# A minibinder against a sigma-70 region 2 protein

A tyrosine stood at the centre of the site, touched by both the third and fourth helices of a 66-residue minibinder and surrounded by a helical surface rich in arginine. It belonged to the target, an RNA polymerase sigma-70 region 2 domain-containing protein from Nocardia panacis. Every structure and binding verdict here came from computation rather than experiment.

Target sequence: MAGMESARRGGGRIARERATVDERLRRLLRAAGAGDRAAFRRFYRMTAPRAYGLALRISNDRAVAEEVTREVYLRMWSAARQSAVDGAAEWGGPMGWVIALTHRAAIERLRDAAEFGCGSGHSISDPAEWPGARTGDRAILGPIYFGGRTYREAAQRLSLPVAVVRARLVAVLSGLAGECADG

Starting binder: SMSDEEYEEARERLSELIKNGDSNEEIKKRVSSEELSEIQLRLMENPDDDDAITDDILDIWLDDAE

Modelled complex:
């Protein structure tokens, strides 16, 4: 009884805390849409380290990661001002939306560098060649970080539903600050 | 690339300009865009409790986009 109560309560507390954070982020985006820059600054402070960390892991270039982060937040400010924040709902909340926009922008930068032959640190390989490519959350992360592919293209190559790849990407990246054991 | 000593000097200079109430236009004259970018990058990597610098750099980004 006590052990089940403790485990249930621990898991429920974490999920409730994440839902509360997402609700707060949604309120900040609505206030930003009304022109409240202070609300948008708060939103930025709560989310930008995760966006930067993701962009840096994909690009392996601090200048690119900063440019991606700036682009994402300018787009989100503009979207909030136009009441066009449907992406937050599509991605399971505002944090997921930040992650999705950041991922897209970083992948586009990798592809642009590859097309011009300027990206000396960029390498695209077949997802089937990545260790553990067909199993687990790390396999999904591998195709997204190292293949230069969008989540949709990676899902196709891994033979996974797009919804599964999307949910796993959001869950893994939303937990990065806490360092989840993959056990 | 910017050394730790160059970063600390630039960050301290920016902090004093903000505390003195200097406008973002004056700040951009005294702190280069390269310095602003580096300060923001390092704060994203190692956040501290001085929200004023983070807020001011974001405001500069939003102003420049108009």
């Amino acid at each position: 009884m006590a052990g089940m109560e403790s485990a249930r309560r621990g898991g429920g507390r974490i999920a409730r805390e994440r839902a509360t954070v997402d609700e707060r982020l949604r309120r900040l985006l609505r206030a930003a849409g009304a022109g409240d820059r202070a609300a948008f600054r708060r939103f930025y402070r709560m989310t930008a380290p995760r966006a930067y960390g993701l962009a840096l892991r994909i690009s392996n270039d601090r200048a690119v990661a900063e440019e991606v982060t700036r682009e994402v937040y300018l787009r989100m400010w503009s979207a909030a001002r136009q009441s066009a924040v449907d992406g937050a709902a599509e991605w399971g909340g505002p944090m997921g939306w930040v992650i999705a926009l950041t991922h897209r922008a970083a992948i586009e930068r990798l592809r642009d560098a590859a097309e011009f032959g300027c990206g000396s640190g960029h390498s695209i390989s077949d997802p089937a060649e990545w260790p553990g490519a067909r199993t687990g959350d790390r396999a999904i992360l591998g195709p997204i970080y190292f293949g230069g592919r969008t989540y949709r293209e990676a899902a196709q190559r891994l033979s996974l539903p797009v919804a599964v790849v999307r949910a796993r990407l959001v869950a893994v990246l939303s937990g990065l600050a806490g360092e989840c054991a993959d056990g | 690339s910017m050394s730790d000593e160059e970063y600390e000097e630039a960050r301290e200079r920016l902090s004093e300009l903000i505390k003195n109430g200097d406008s973002n236009e004056e700040i951009k004259k005294r702190v280069s865009s390269e310095e602003l970018s580096e300060i923001q990058l390092r704060l994203m990597e190692n956040p501290d409790d001085d929200d004023a610098i983070t807020d001011d750099i974001l405001d500069i980004w939003l102003d420049d986009a108009e």

That tyrosine, Tyr44, contacted binder Gln40, Thr54, Leu58 and Trp61. On one side, the binder's helix 3 lay against target Tyr52 and Arg62. On the other, the aspartates of helix 4 faced target Arg37, Arg41 and Arg45. Each candidate carried replacements in the current lead, the best binder up to that point.

## The central tyrosine and the arginine edge

The first candidate combined Q40M and W61Y: a far worse binder, by prediction. Binder Gln40 had hydrogen-bonded to target Tyr44, while Trp61 had rested against that ring and target Arg70. No reliable bound arrangement emerged afterwards. Methionine lacks glutamine's hydrogen-bonding amide, a possible cause, but this pair alone could not assign blame.

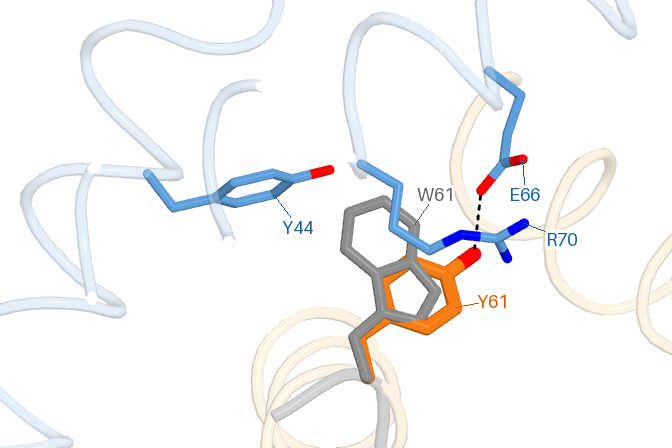
W61Y beside target Tyr44, Glu66 and Arg70, with the old side chain gray, the new one orange and target residues blue. Each close-up shows one of several predicted models, with close polar atoms joined by dashes; a bond that most other predictions lack is treated as absent in the text.

Predicted binding after D59E and E66D was far worse than that of the current lead. Binder Asp59 had formed salt bridges with target Arg37 and Arg41, and binder Glu66 with Arg37. Both replacements kept the negative charge, yet the binder could no longer be placed with confidence, suggesting that side-chain length mattered at one or both positions.

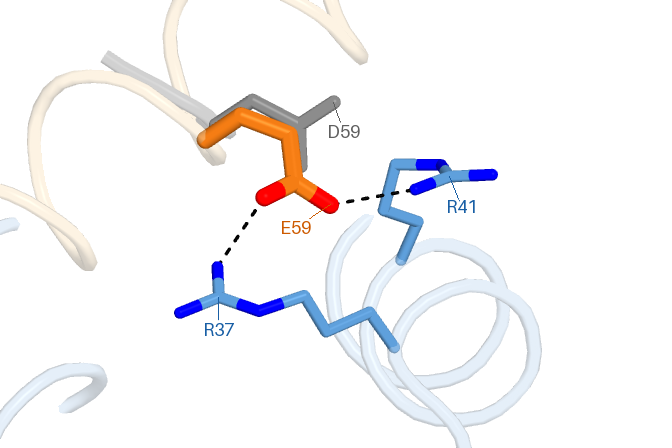
D59E with target Arg37 and Arg41.

## The surface between the target's tyrosines

L41A with M44L was predicted to improve binding greatly. Binder Met44 had touched target Tyr52 and Thr69, whereas leucine settled against Tyr44, Ala48, Pro49 and Tyr52. Binder Ala41 kept its predecessor's contacts with target Tyr52 and Glu66, though not Arg62 in this model. Elsewhere, binder Ser37 gained a hydrogen bond to target Glu66, while binder Thr54 and Ala65 lost touch with target Arg45 and Leu74, respectively.

A branched leucine may have suited this nonpolar patch, and the small alanine may have let the helix settle, but neither was tested alone. This candidate became the current lead.

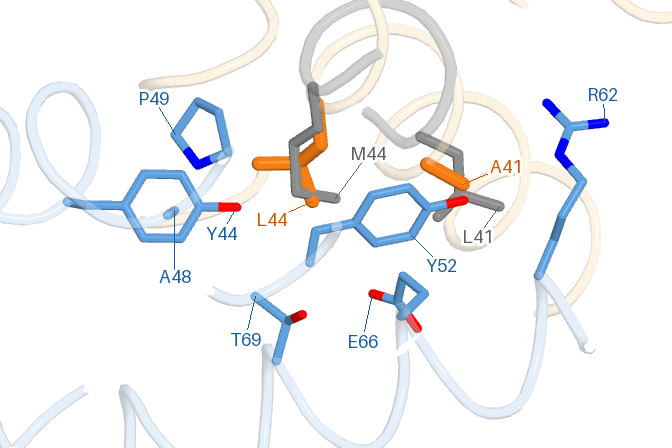
M44L and L41A among target Tyr44, Ala48, Pro49, Tyr52, Arg62, Glu66 and Thr69.

## Helix 4 and the binder's tail

The computed read on W61Y alone was a gain in affinity. Tryptophan had lain against target Tyr44 and Arg70. Tyrosine kept Arg70 and exchanged Tyr44 for target Glu66, adding a hydrogen bond there that plausibly explained the gain, since a phenolic hydroxyl pairs well with a carboxylate. Binder Gln40 also gained packing against target Tyr44 and Glu66, and binder Ala65 returned to target Leu74.

W61Y was carried forward. Its success cast suspicion on Q40M in the first candidate, although positions 41 and 44 had changed in between.

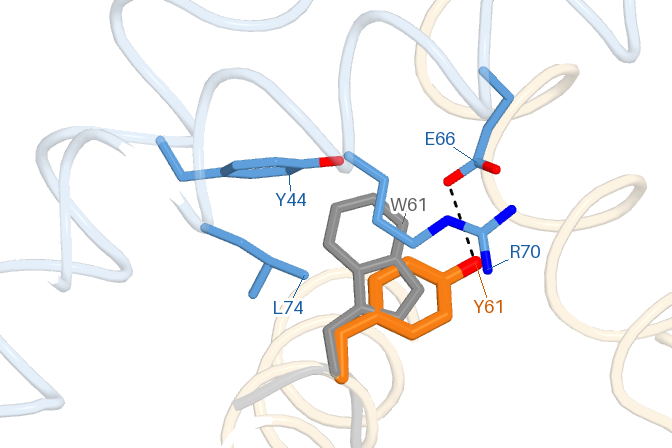
W61Y with target Tyr44, Glu66, Arg70 and Leu74.

Next came E66Q, at the binder's C-terminus: a neutral change, as modelled. In the current lead this glutamate hydrogen-bonded to target Trp77, whereas glutamine found no lasting partner. The bond apparently contributed little, as is common at a mobile chain end. The replacement was not kept.

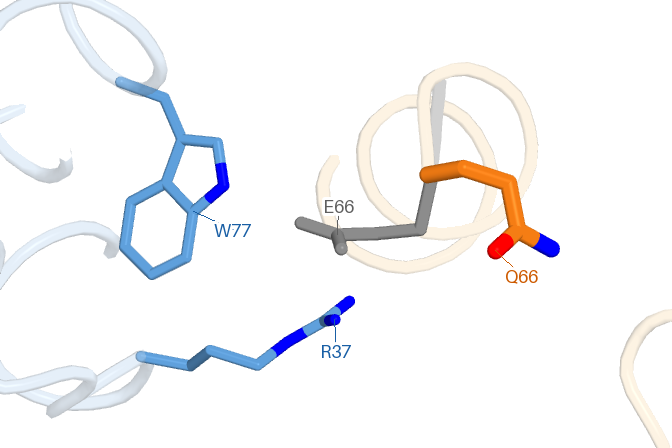
E66Q near target Arg37 and Trp77.

With D59T, expected binding fell far below that of the current lead. Binder Asp59 had lain against target Arg41 in a salt bridge, and the threonine variant had no dependable placement. Threonine removes the charge, and its branching near the backbone suits helices poorly. Alongside the earlier pair containing D59E, this suggested a preference for a short acid.

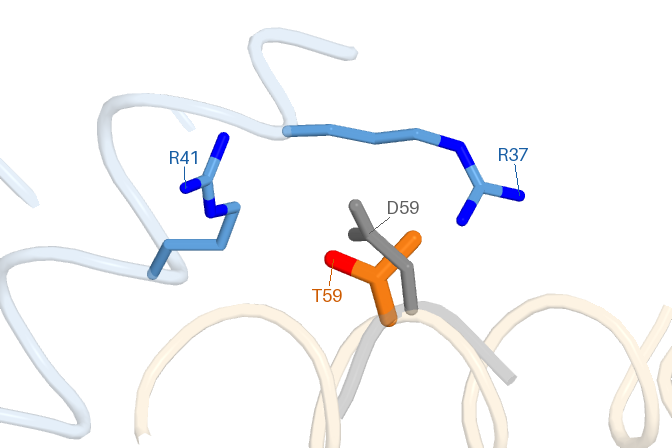
D59T with target Arg37 and Arg41.

Y61K together with D63Q was computed to impair binding severely. Binder Tyr61 had engaged target Glu66 and Arg70, and binder Asp63 had paired with target Arg37. No convincing complex remained. Lysine would bring positive charge near Arg70, and glutamine cannot form a salt bridge, so either could have been responsible.

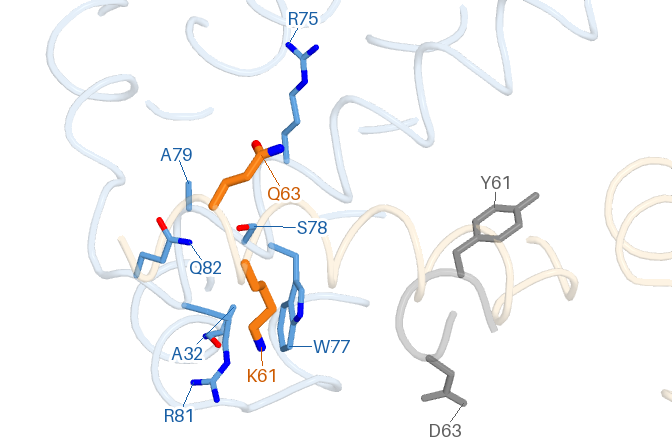
Y61K and D63Q, with the variant laid onto the earlier design's pose and target Ala32, Arg75, Trp77, Ser78, Ala79, Arg81 and Gln82 drawn.

## The contact face of helix 3

For E45G, the prediction was a large loss in affinity. Binder Glu45 had leaned on target Tyr52, hydrogen-bonded to it and formed a salt bridge with target Arg62. With glycine, the binder's position became uncertain. Glycine offers no side chain for those interactions and may also have loosened the helix.

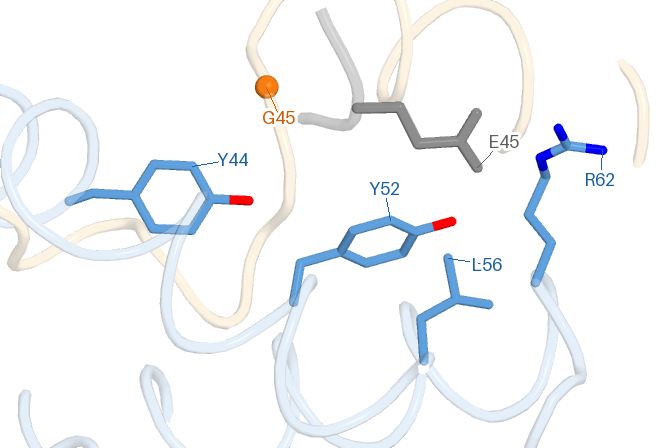
E45G, with the variant laid onto the earlier design's pose, beside target Tyr44, Tyr52, Leu56 and Arg62.

Another candidate paired L44W with E45Y: a much weaker binder in the computation. Binder Leu44 had occupied the patch between the target's tyrosines, with Glu45 beside it reaching target Arg62. No trustworthy new contacts could be read. Crowding by the large rings and loss of the acid were both plausible causes.

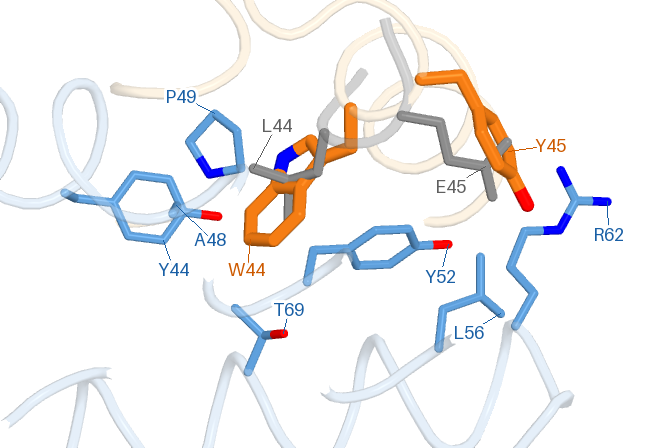
L44W and E45Y among target Tyr44, Ala48, Pro49, Tyr52 and Arg62.

Modelled binding after Q40W was far poorer than that of the current lead. Binder Gln40 had fitted against target Tyr44 and Glu66, hydrogen-bonding to the tyrosine, and the variant found no clear seat. Tryptophan, like methionine earlier, removed the amide, so this position seemed to need a slender polar group more than hydrophobic bulk.

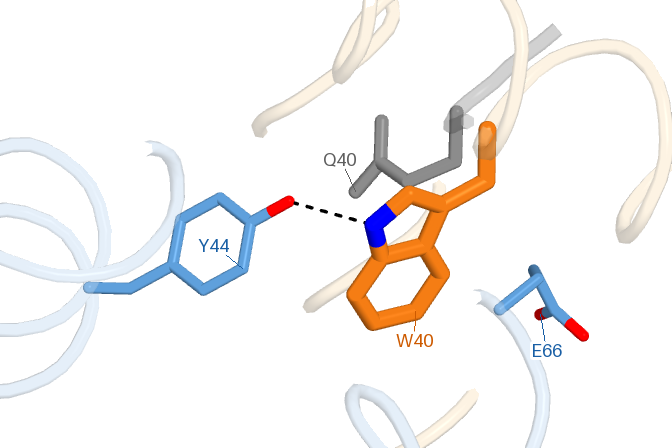
Q40W with target Tyr44 and Glu66.

## Along the target helix from Arg62 to Leu74

E45S with Y61V was expected to weaken binding sharply. Binder Glu45 had held target Tyr52 and Arg62, and binder Tyr61 had held target Glu66 and Arg70. The new complex was too uncertain to interpret. Both new side chains were probably too short for the old partners, though their effects could not be separated.

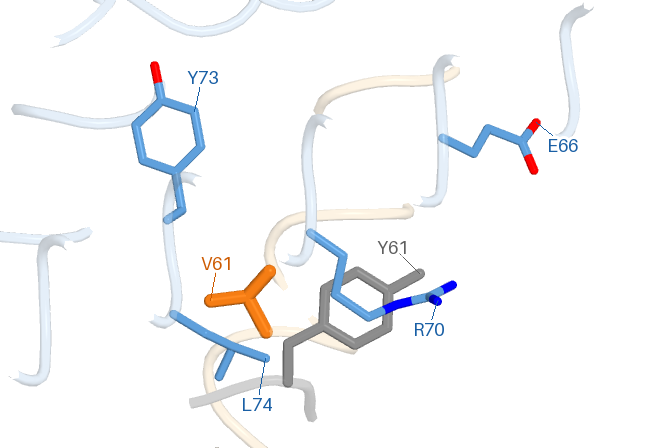
Y61V with target Glu66, Arg70, Tyr73 and Leu74.

The read on Y61N was a large drop in predicted affinity. Tyrosine's contacts with target Glu66 and Arg70 gave way to an unresolved binding mode. Asparagine can hydrogen-bond, but lacks the reach and broad face shared by tyrosine and tryptophan, so polarity alone appeared insufficient.

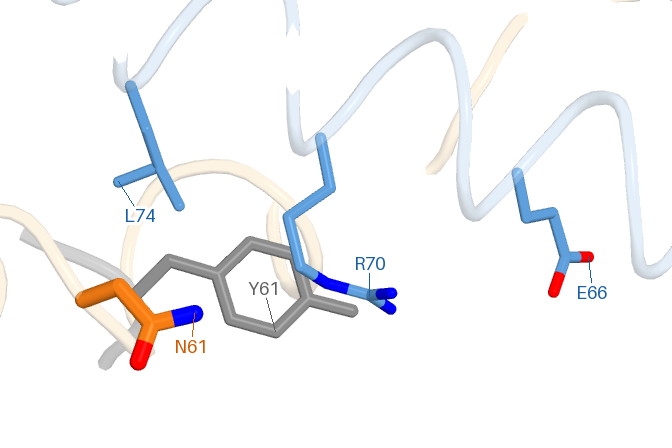
Y61N with target Glu66, Arg70 and Leu74.

Then came E45R: a far worse predicted binder. A positive side chain replaced the acid that had paired with target Arg62 and hydrogen-bonded to Tyr52, and no credible docking remained. Repulsion may have contributed, but the candidates with glycine, tyrosine or serine here had also fared badly, making the missing carboxylate the simplest shared explanation.

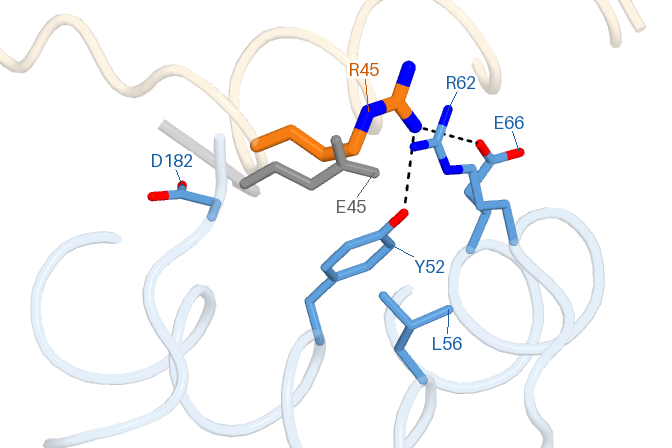
E45R with target Tyr52, Leu56, Arg62, Glu66 and Asp182.

After A65G, computed binding was much worse than that of the current lead. Binder Ala65 had touched target Leu74, and without its methyl group the binder lacked a well-defined placement. That contact hardly explained so large an effect, since an earlier lead had done without it. Glycine may instead have frayed the end of helix 4.

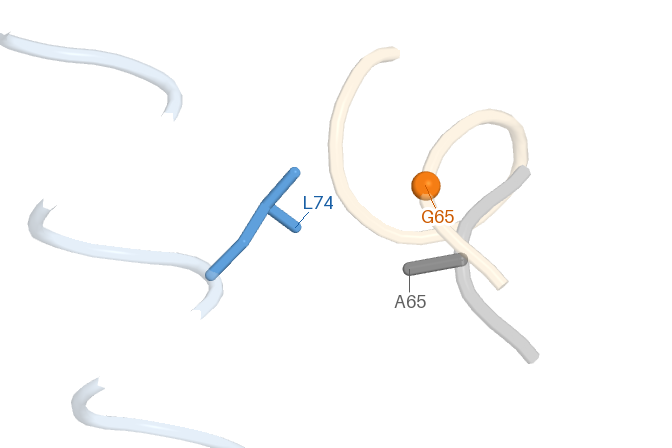
A65G beside target Leu74.

## The patch around target Pro49

L44Q was predicted to impair binding greatly. Where leucine had nestled against target Tyr44, Ala48, Pro49 and Tyr52, glutamine only grazed Pro49. The binder shifted, and a contact gained between its Leu58 and target Phe40 did not compensate. A polar amide was presumably a poor match for a surface that had accepted methionine and leucine.

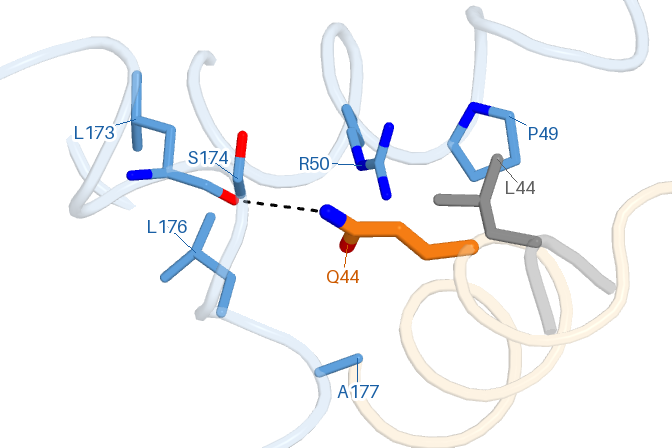
L44Q, with the old binder laid onto the new pose and target Pro49, Arg50, Leu173, Ser174, Leu176 and Ala177 drawn.

## The whole interface

The best design carried L41A, M44L and W61Y. It was predicted to bind far better than the starting binder, with a confidently modelled interface.

Final binder: SMSDEEYEEARERLSELIKNGDSNEEIKKRVSSEELSEIQARLLENPDDDDAITDDILDIYLDDAE

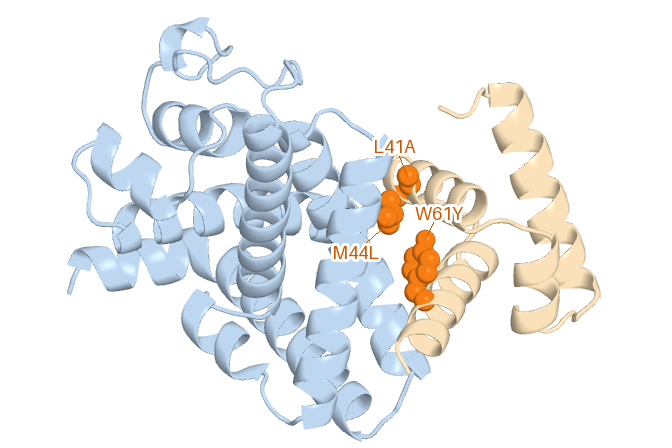
The final complex, with the target pale blue, the binder pale orange and the side chains that differ from the start as orange spheres.

On the binder's helix 3, the predictions favored a small residue at 41 together with leucine at 44, against the nonpolar patch between target Tyr44 and Tyr52. Flanking these, they favored the amide of binder Gln40 for target Tyr44 and the acid of binder Glu45 for target Tyr52 and Arg62.

On helix 4, they favored aspartate at 59 for target Arg41, tyrosine at 61 for target Glu66 and Arg70, and alanine at 65. Binder Leu58 and Leu62 supplied further packing, and Asp51, Asp55 and Asp63 met the target's arginines, although none of these was tested alone. Binder position 66 tolerated glutamine.

The predictions argued against removing the acid at binder position 45 or 59, placing tryptophan at 40 or a polar amide at 44, giving up the ring at 61, and introducing glycine at the helical contacts 45 and 65.